# Designing an antibody against a HicB-like antitoxin

The target is a HicB-like antitoxin domain protein from Enterobacterales. Its site combines a helical face bearing acidic and nonpolar side chains with neighbouring strands rich in aromatic ones. The binder is an antibody Fv.

Target sequence: MRYPVFVFMTKSGTYDGYFVDAIGCFFAGDTFDEALRDAELSFKQYMEVLAEDGGHTPAPSDEAACIDDPRLAQDNGVLAFVEIVHQA

Starting design: VH: EVQLVQSGGGLVQPGRSLRLSCTASGFDFSDFQMSWVRQAPGKGLEWVGFINPKRRSSTTEYAASVKGRFTISRDDSKSIAYLQMNSLKTEDTAVYYCTRAYVPLRYWGQGTLVTVSS VL: DVVMTQSPLSLPVTPGEPASISCRSSQSDLYFDALISRDWYLQKPGQSPQLLIYLMSKRASGVPDRFSGSGSGTDFTLKISRVEAEDVGVYYCMQGLPFSPVTFGPGTKVDIK

The two are predicted to dock like this:
Amino acid sequence: MRYPVFVFMTKSGTYDGYFVDAIGCFFAGDTFDEALRDAELSFKQYMEVLAEDGGHTPAPSDEAACIDDPRLAQDNGVLAFVEIVHQA
Amino acid sequence: EVQLVQSGGGLVQPGRSLRLSCTASGFDFSDFQMSWVRQAPGKGLEWVGFINPKRRSSTTEYAASVKGRFTISRDDSKSIAYLQMNSLKTEDTAVYYCTRAYVPLRYWGQGTLVTVSS
Amino acid sequence: DVVMTQSPLSLPVTPGEPASISCRSSQSDLYFDALISRDWYLQKPGQSPQLLIYLMSKRASGVPDRFSGSGSGTDFTLKISRVEAEDVGVYYCMQGLPFSPVTFGPGTKVDIK
Repeated sequence: MRYPVFVFMTKSGTYDGYFVDAIGCFFAGDTFDEALRDAELSFKQYMEVLAEDGGHTPAPSDEAACIDDPRLAQDNGVLAFVEIVHQA
Repeated sequence: EVQLVQSGGGLVQPGRSLRLSCTASGFDFSDFQMSWVRQAPGKGLEWVGFINPKRRSSTTEYAASVKGRFTISRDDSKSIAYLQMNSLKTEDTAVYYCTRAYVPLRYWGQGTLVTVSS
Repeated sequence: DVVMTQSPLSLPVTPGEPASISCRSSQSDLYFDALISRDWYLQKPGQSPQLLIYLMSKRASGVPDRFSGSGSGTDFTLKISRVEAEDVGVYYCMQGLPFSPVTFGPGTKVDIK
């Protein structure tokens, strides 16, 4: 499933980001591509933590819901997508 | 079952050193930040420091009160986090807890008493 | 430097009655304020702390539904709809981001009157 993420360049030139649909799921990287790889790992860990409470993986928002999100414009961010493979 | 089992601790004189261990099981240890939190007798919880997971280069951060004296390390092959405490002071007297730290501090060790007394 | 305050610091309660504990963070509304974890922990006498609430309002597994968390910005609240004798202990609020230092409040001691 494809999950939308907002990615922002920091003042030091690194990248921070978060998942639109996973509150508290952060990621970071020295480059944009490293940040997206970190995002996949961070989401898997986030899901493991939620599963400990009997929680379920949130459904992804579609691109149309994200384009107009004020958080994207406010932080001069980039909308990207991360492919997550769910296991039974 | 997730478990954090602590060892080490005891009574030491000021200026001496002590190493605490926290052995983890039931989760992929290398993916998680581990934190140390202490509680002086009759006092509240005080964060001591953390060590980041391997994907964040296992970097560390420390509270100002222990920085330069305490060192946190990890052995991912053995699933153990360590707290090396050097130049101990009487104000370091506390129960020390290790925790698995990703968003919530869900799992806590049983606590290890360190008493620093002259 | 983040400073956390709690109110009240001591809370005598009567079983069956509601209780409320407030927490305030000195950290301003920065980038990802909605993503900052705001947690509540209970330390019962003689025990390690245990997680009650995380991410402002999510109840940890095994925590009774009489416990609830809410808040906005730098202010958040733990409520117990009907206090029970087993709820005695010290309640700590906590704030943190993943991979960043965490800060605890000073604690609220809840005792039976």

All structures and outcomes here are predicted by a model, and none is measured. Heavy-chain residues carry the prefix H:, light-chain residues L:, and target residues no prefix. Numbering runs sequentially along each chain. Each mutant is made from the running best and compared with it, beginning with the starting design.

1. What follows from H:R100→S and L:P98→A, where the arginine forms a salt bridge with E52 and the proline rests on F26? The mutant ranks about the same and is not kept. Alanine still meets F26, while serine makes no lasting contact. The H:R100 bridge therefore seems dispensable, perhaps because H:R106 also pairs with E52 in the starting design.

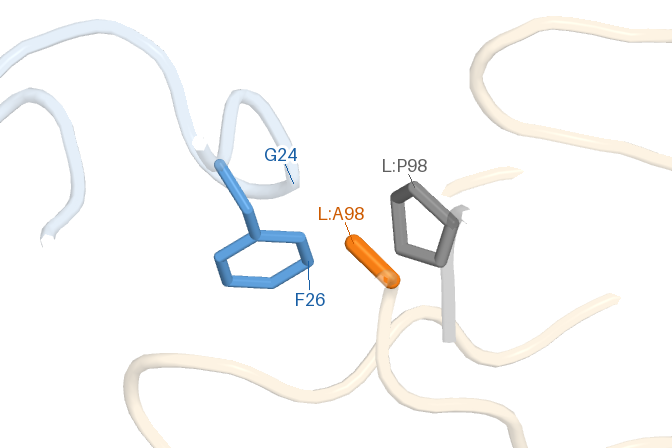
L:P98→A near G24 and F26, with the old side chain gray, the new one orange and target residues blue. The close-ups each come from a single predicted structure, whose polar contacts are dashed; some don't hold up in repeat predictions, and the text doesn't count them.

2. How do H:F32→L, H:R100→K, L:Y31→R and L:P98→I fare, replacing a contact with Q45, the E52 bridge, a glancing touch on D75 and a contact with F26? Predicted binding is essentially unchanged, and the running best stays. The new arginine reaches F8, but leucine and isoleucine only graze the target, and lysine does not keep the bridge despite its charge. Gains and losses may cancel.

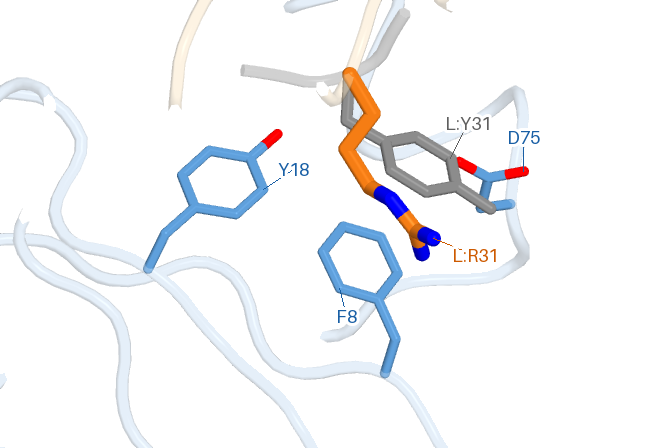
L:Y31→R with F8, Y18 and D75, the old binder overlaid on the new pose.

3. H:R56 pairs with D38 and touches A28, L:L35 lies against Y18 and F26, L:A60 brushes D53, and L:L97 has no stable contact. What do H:R56→T, L:L35→N, L:A60→Q and L:L97→F do? They are predicted to weaken binding greatly and are dropped. The model cannot place the mutant reliably. Polar asparagine may suit the aromatic patch poorly, but no replacement can be singled out.

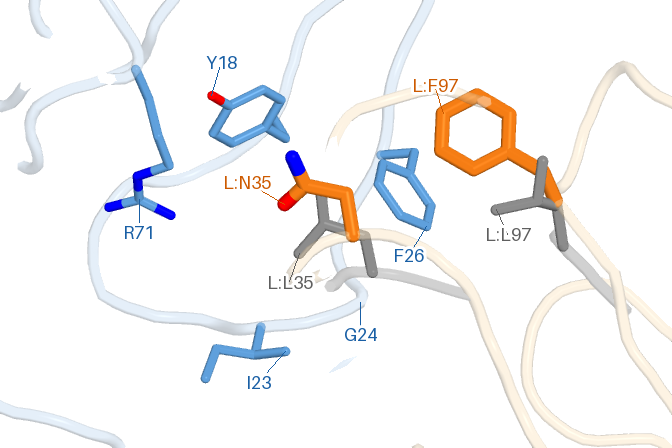
L:L35→N and L:L97→F with Y18, I23, G24, F26 and R71.

4. What happens with H:R100→G and L:Y54→R, which replace the E52 bridge and a framework tyrosine that leans on and hydrogen-bonds to D53? The mutant ranks far worse and is discarded. No dependable pose emerges. Since mutant 1 tolerates losing the bridge, suspicion falls on glycine loosening CDR-H3 or on arginine fitting badly, even beside an acidic residue.

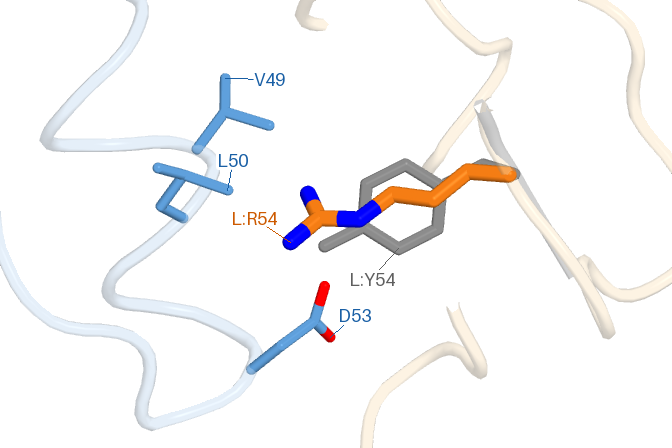
L:Y54→R with V49, L50 and D53, the mutant overlaid on the earlier pose.

5. H:F32 touches Q45, and L:A60 grazes D53. H:R55 pairs with D38, touches L41 and hydrogen-bonds to S42 and Q45, while H:R106 bridges to E52 and D53. What is the effect of H:F32→I, H:R55→L, H:R106→I and L:A60→W? The mutant is predicted to bind more weakly and is set aside. Its placement is uncertain. Removing positive charges from both ends of the acidic helix is a plausible cause, though the other replacements may contribute.

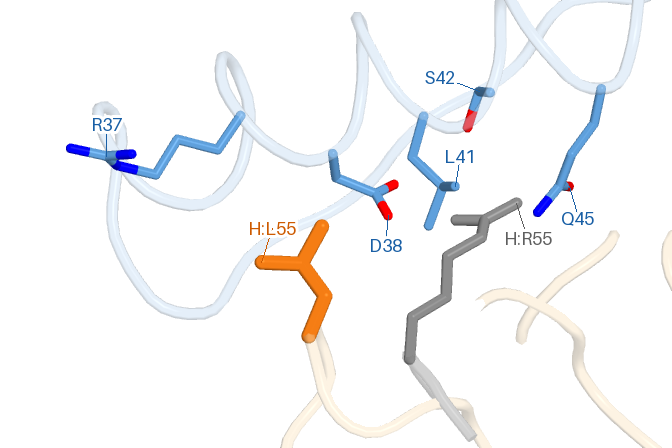
H:R55→L with R37, D38, L41, S42 and Q45.

6. What comes of L:F32→L and L:Y54→I, at rings that meet F8 and Y18, and D53, respectively? The ranking holds about level, so neither is carried forward. Neither new side chain keeps a steady contact, but L:A34 now meets Y18, L:F99 meets F27 and H:Y102 meets F26. These contacts may compensate for the missing rings.

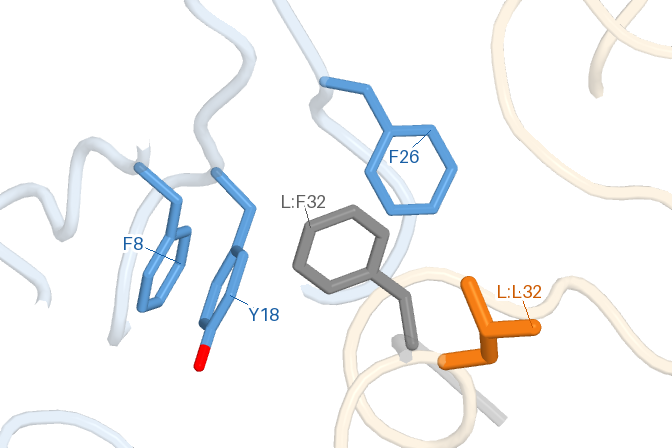
L:F32→L with F8, Y18 and F26.

7. How does the design respond to H:R56→S and L:F32→W, replacing contacts with D38 and A28, and with F8 and Y18? Predicted binding changes little, and the running best stands. Both new residues lose hold of the target, while L:Y31 reaches Y18 and L:A34 forms a backbone hydrogen bond with G24. Neither original side chain appears essential.

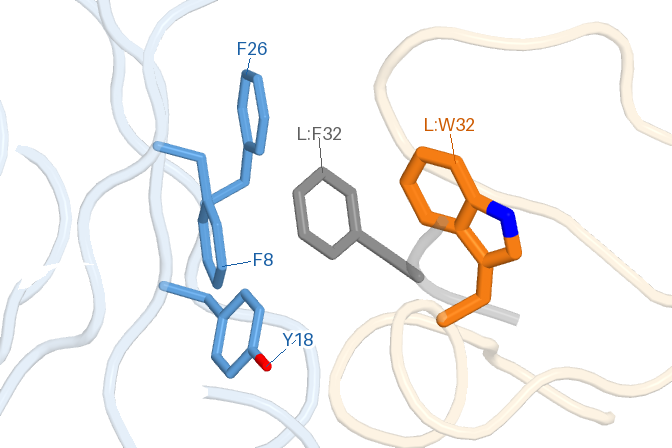
L:F32→W with F8, Y18 and F26.

8. What does L:Y54→F do by itself, removing the hydroxyl from the tyrosine that bonds to D53? It ranks about the same and is not adopted. Phenylalanine makes no persistent contact, and L:S61 also loses its bond to D53, while H:D28 and H:F32 reach E48. As in mutant 6, the interface seems able to adjust to an uncharged, nonpolar residue here.

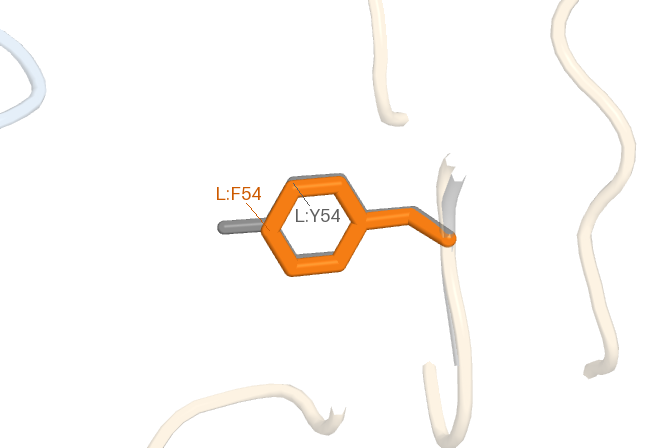
L:Y54→F, the old binder overlaid on the new pose, with no target residue near enough to draw.

9. H:F32 meets Q45, H:R55 holds D38 and its helix neighbours, and L:Y54 and L:S61 both bond to D53. Where do H:F32→G, H:R55→N, L:Y54→D and L:S61→A lead? This mutant is predicted to bind much more weakly and is dropped. The model settles on no trustworthy pose. Losing the D38 bridge and placing aspartate near D53 could both hurt, but their effects cannot be separated.

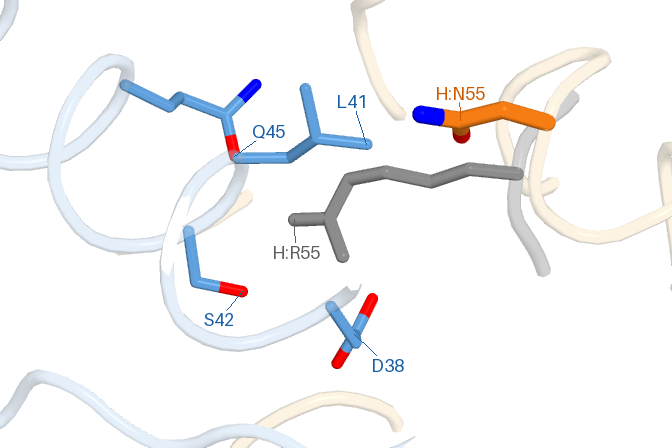
H:R55→N with D38, L41, S42 and Q45, the mutant overlaid on the earlier pose.

10. What about H:R56→Y and L:A34→G, where arginine engages D38 and A28 and alanine just brushes I23? The pair is predicted to strengthen binding and becomes the running best. Tyrosine lies against D38 and hydrogen-bonds to it and S42, while glycine bonds to G24, backbone to backbone. The ring may hold its polar group more firmly than flexible arginine does, and glycine may ease a close approach. Credit belongs to the pair.

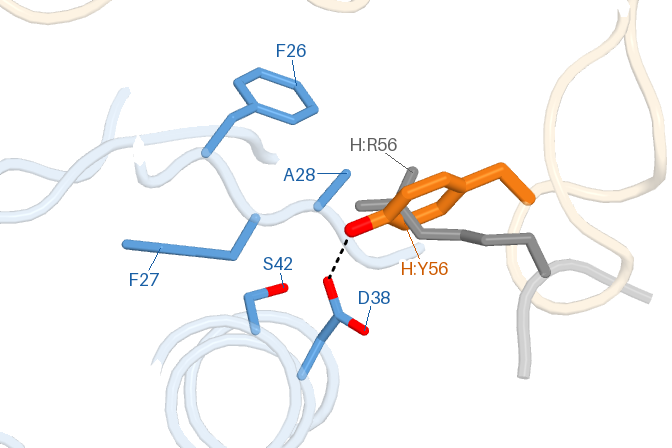
H:R56→Y with F26, F27, A28, D38 and S42.

11. How does L:P98→G fare, taking away the CDR-L3 proline that rests on F26? It ranks better and is carried forward. Glycine only skims F26, and the L:G34 bond to G24 disappears, but L:F99 gains A28 and H:Y102 gains Y46. The benefit is probably indirect, perhaps from the loop letting its neighbours settle differently.

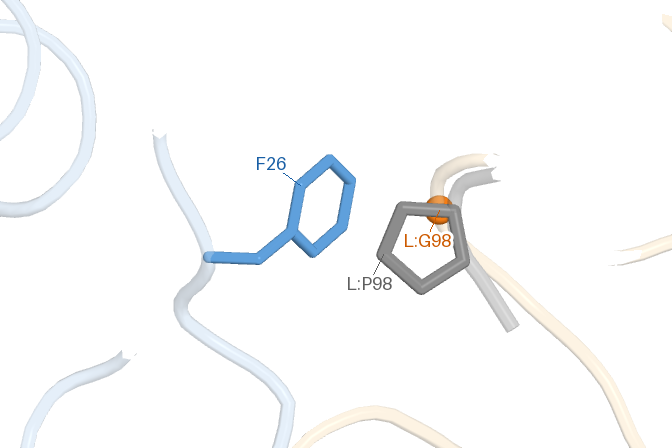
L:P98→G beside F26.

12. What is the result of H:R55→E, a charge reversal at the salt bridge with D38? It is predicted to weaken binding sharply and is rejected. The pose shifts, glutamate pairs with K44, and H:Y102 loses Y46 and V49. Repulsion from D38 is the likely cause, and the substitute bridge does not make up for it. This lone replacement fits the setbacks in mutants 5 and 9, which also lack H:R55.

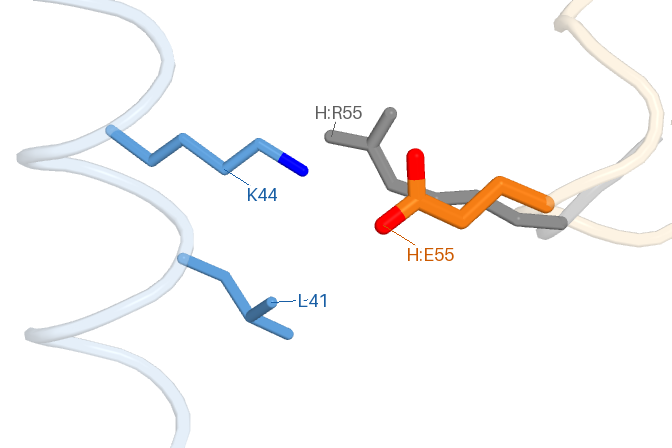
H:R55→E with L41 and K44, the old binder overlaid on the new pose.

13. What does H:Y102→F change for the CDR-H3 ring lying against Q45, Y46 and V49? The ranking is much the same, and the running best remains. Phenylalanine keeps all those contacts, suggesting that the ring does the work and the hydroxyl adds little.

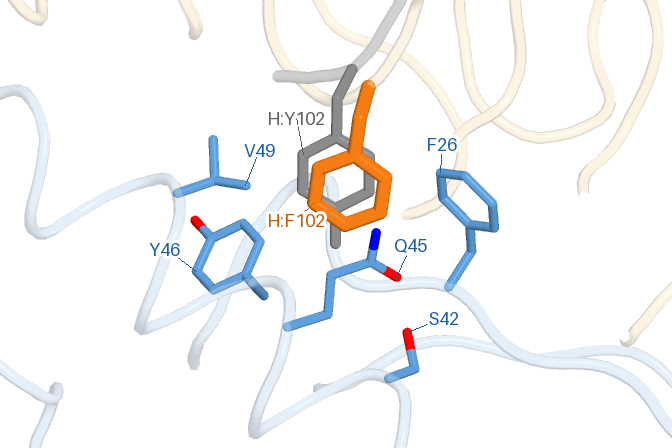
H:Y102→F with F26, S42, Q45, Y46 and V49.

14. H:D31 bonds to Q45 through the backbone, H:R106 pairs with D53, L:L30 grazes P70, R71 and Q74, and L:G98 skims F26. What follows from H:D31→N, H:R106→K, L:L30→M and L:G98→I? Predicted binding stays about level, and the set is not kept. Asparagine preserves the backbone bond and lysine the bridge, as their chemistry allows. Methionine loses contact, while isoleucine covers F26, so glycine at L:98 is apparently not indispensable in this combination.

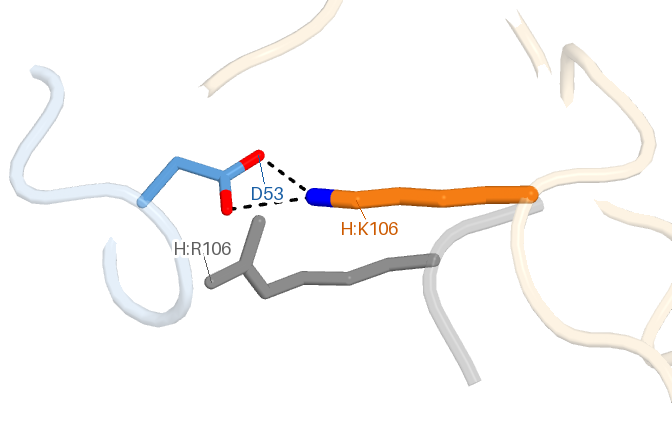
H:R106→K beside D53.

15. H:Y102 lies against Q45, Y46 and V49, H:P104 brushes V49, L:D29 hydrogen-bonds to Q74, and L:F99 meets F26 and A28. How do H:Y102→F, H:P104→L, L:D29→H and L:F99→P perform? The mutant is predicted to bind more tightly and becomes the running best. Phenylalanine keeps its contacts, leucine presses against V49, histidine meets Q74 and bonds to D75, and proline retains F26. Nearby, H:V103 gains Y46, L:Y31 bonds to D16 and L:G34 regains G24, though H:Y107 loses E52. Fuller nonpolar contact and one less negative charge near D75 may help. H:Y102→F is neutral alone, and the others are not isolated.

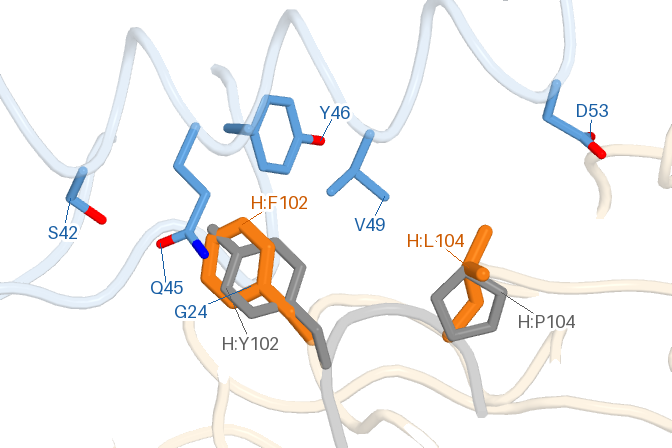
H:Y102→F and H:P104→L with G24, S42, Q45, Y46, V49 and D53.

16. What do L:L35→I and L:L97→M do, when the first leucine spans Y18 and F26 and the second has no lasting contact? The mutant ranks about the same and is left behind. Isoleucine keeps Y18 but loses F26, and methionine remains unengaged. Staying nonpolar at L:35 may matter more than exact shape.

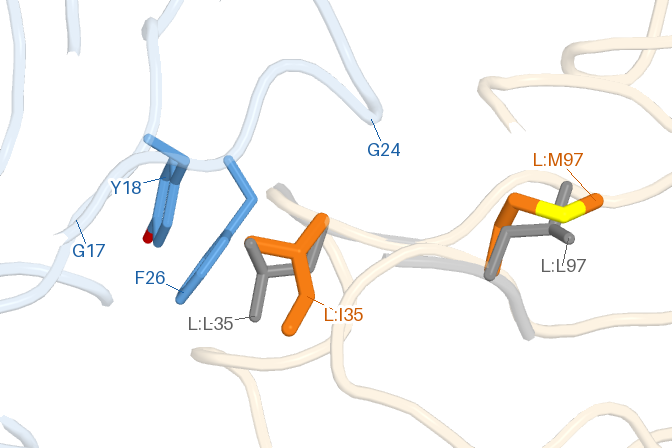
L:L35→I and L:L97→M with G17, Y18, G24 and F26.

17. How does H:V103→F fare, enlarging a side chain that touches Y46? Predicted binding hardly moves, so valine stays. The ring reaches G24, Y46, V49 and L50, while L:Y54 loses its hydrogen bond to D53. There is room for bulk here, but the contacts do not clearly explain why filling it brings no gain.

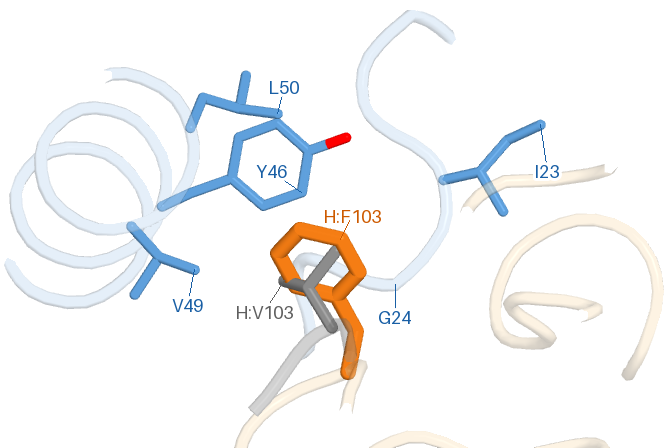
H:V103→F with I23, G24, Y46, V49 and L50.

18. What happens when H:V103→F, at the Y46 contact, joins L:L35→I, at the contact with Y18 and F26? The ranking is again about even, and the running best is unchanged. Phenylalanine spreads over G24, Y46, V49 and L50, and isoleucine keeps only Y18. Each behaves as before, with no sign of cooperation.

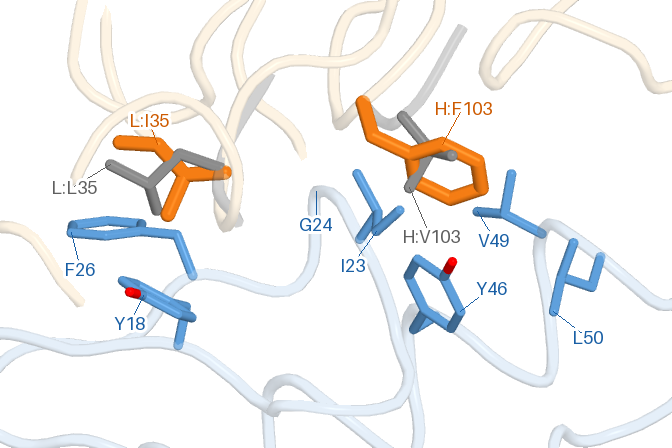
H:V103→F and L:L35→I with Y18, I23, G24, F26, Y46, V49 and L50.

The overall best is mutant 15, which ranks far better than the start and has a confidently predicted interface. It carries H:R56→Y, H:Y102→F, H:P104→L, L:D29→H, L:A34→G, L:P98→G and L:F99→P.

Final design: VH: EVQLVQSGGGLVQPGRSLRLSCTASGFDFSDFQMSWVRQAPGKGLEWVGFINPKRYSSTTEYAASVKGRFTISRDDSKSIAYLQMNSLKTEDTAVYYCTRAFVLLRYWGQGTLVTVSS VL: DVVMTQSPLSLPVTPGEPASISCRSSQSHLYFDGLISRDWYLQKPGQSPQLLIYLMSKRASGVPDRFSGSGSGTDFTLKISRVEAEDVGVYYCMQGLGPSPVTFGPGTKVDIK

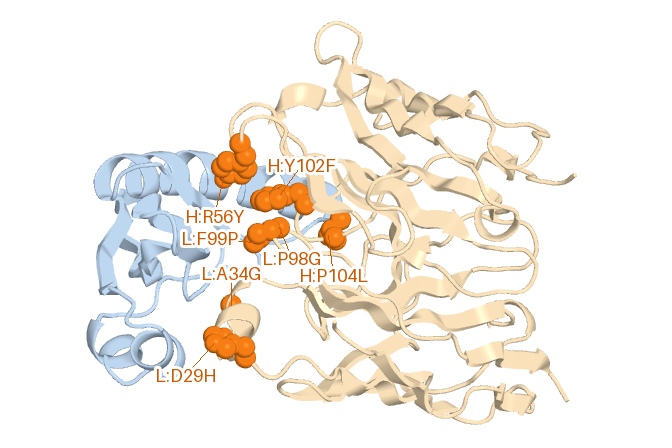
The final complex, with the target pale blue, the binder pale orange and side chains that differ from the start as orange spheres.

The predictions favor a nonpolar centre flanked by partners for the target's acids. Arginine at H:55, facing D38, is the best-supported requirement, with tyrosine at H:56 adding a hydrogen bond beside it. At the other end of the helix, arginine or lysine at H:106 pairs with D53, while the H:R100 bridge to E52 looks optional. Between them, Q45, Y46 and V49 suit an aromatic ring at H:102 and nonpolar side chains at H:103 and H:104.

On the light chain, the favored design covers Y18 and F26 with L:Y31, a nonpolar L:35 and L:P99. It has glycine at L:34 against G24, glycine at L:98, and histidine at L:29 beside D75. The predictions argue against a negative charge at H:55 and, less firmly because other replacements accompany them, against uncharged residues there, a charge at L:54 or a polar residue at L:35. Added bulk that merely extends contact, as at H:103, brings no predicted gain.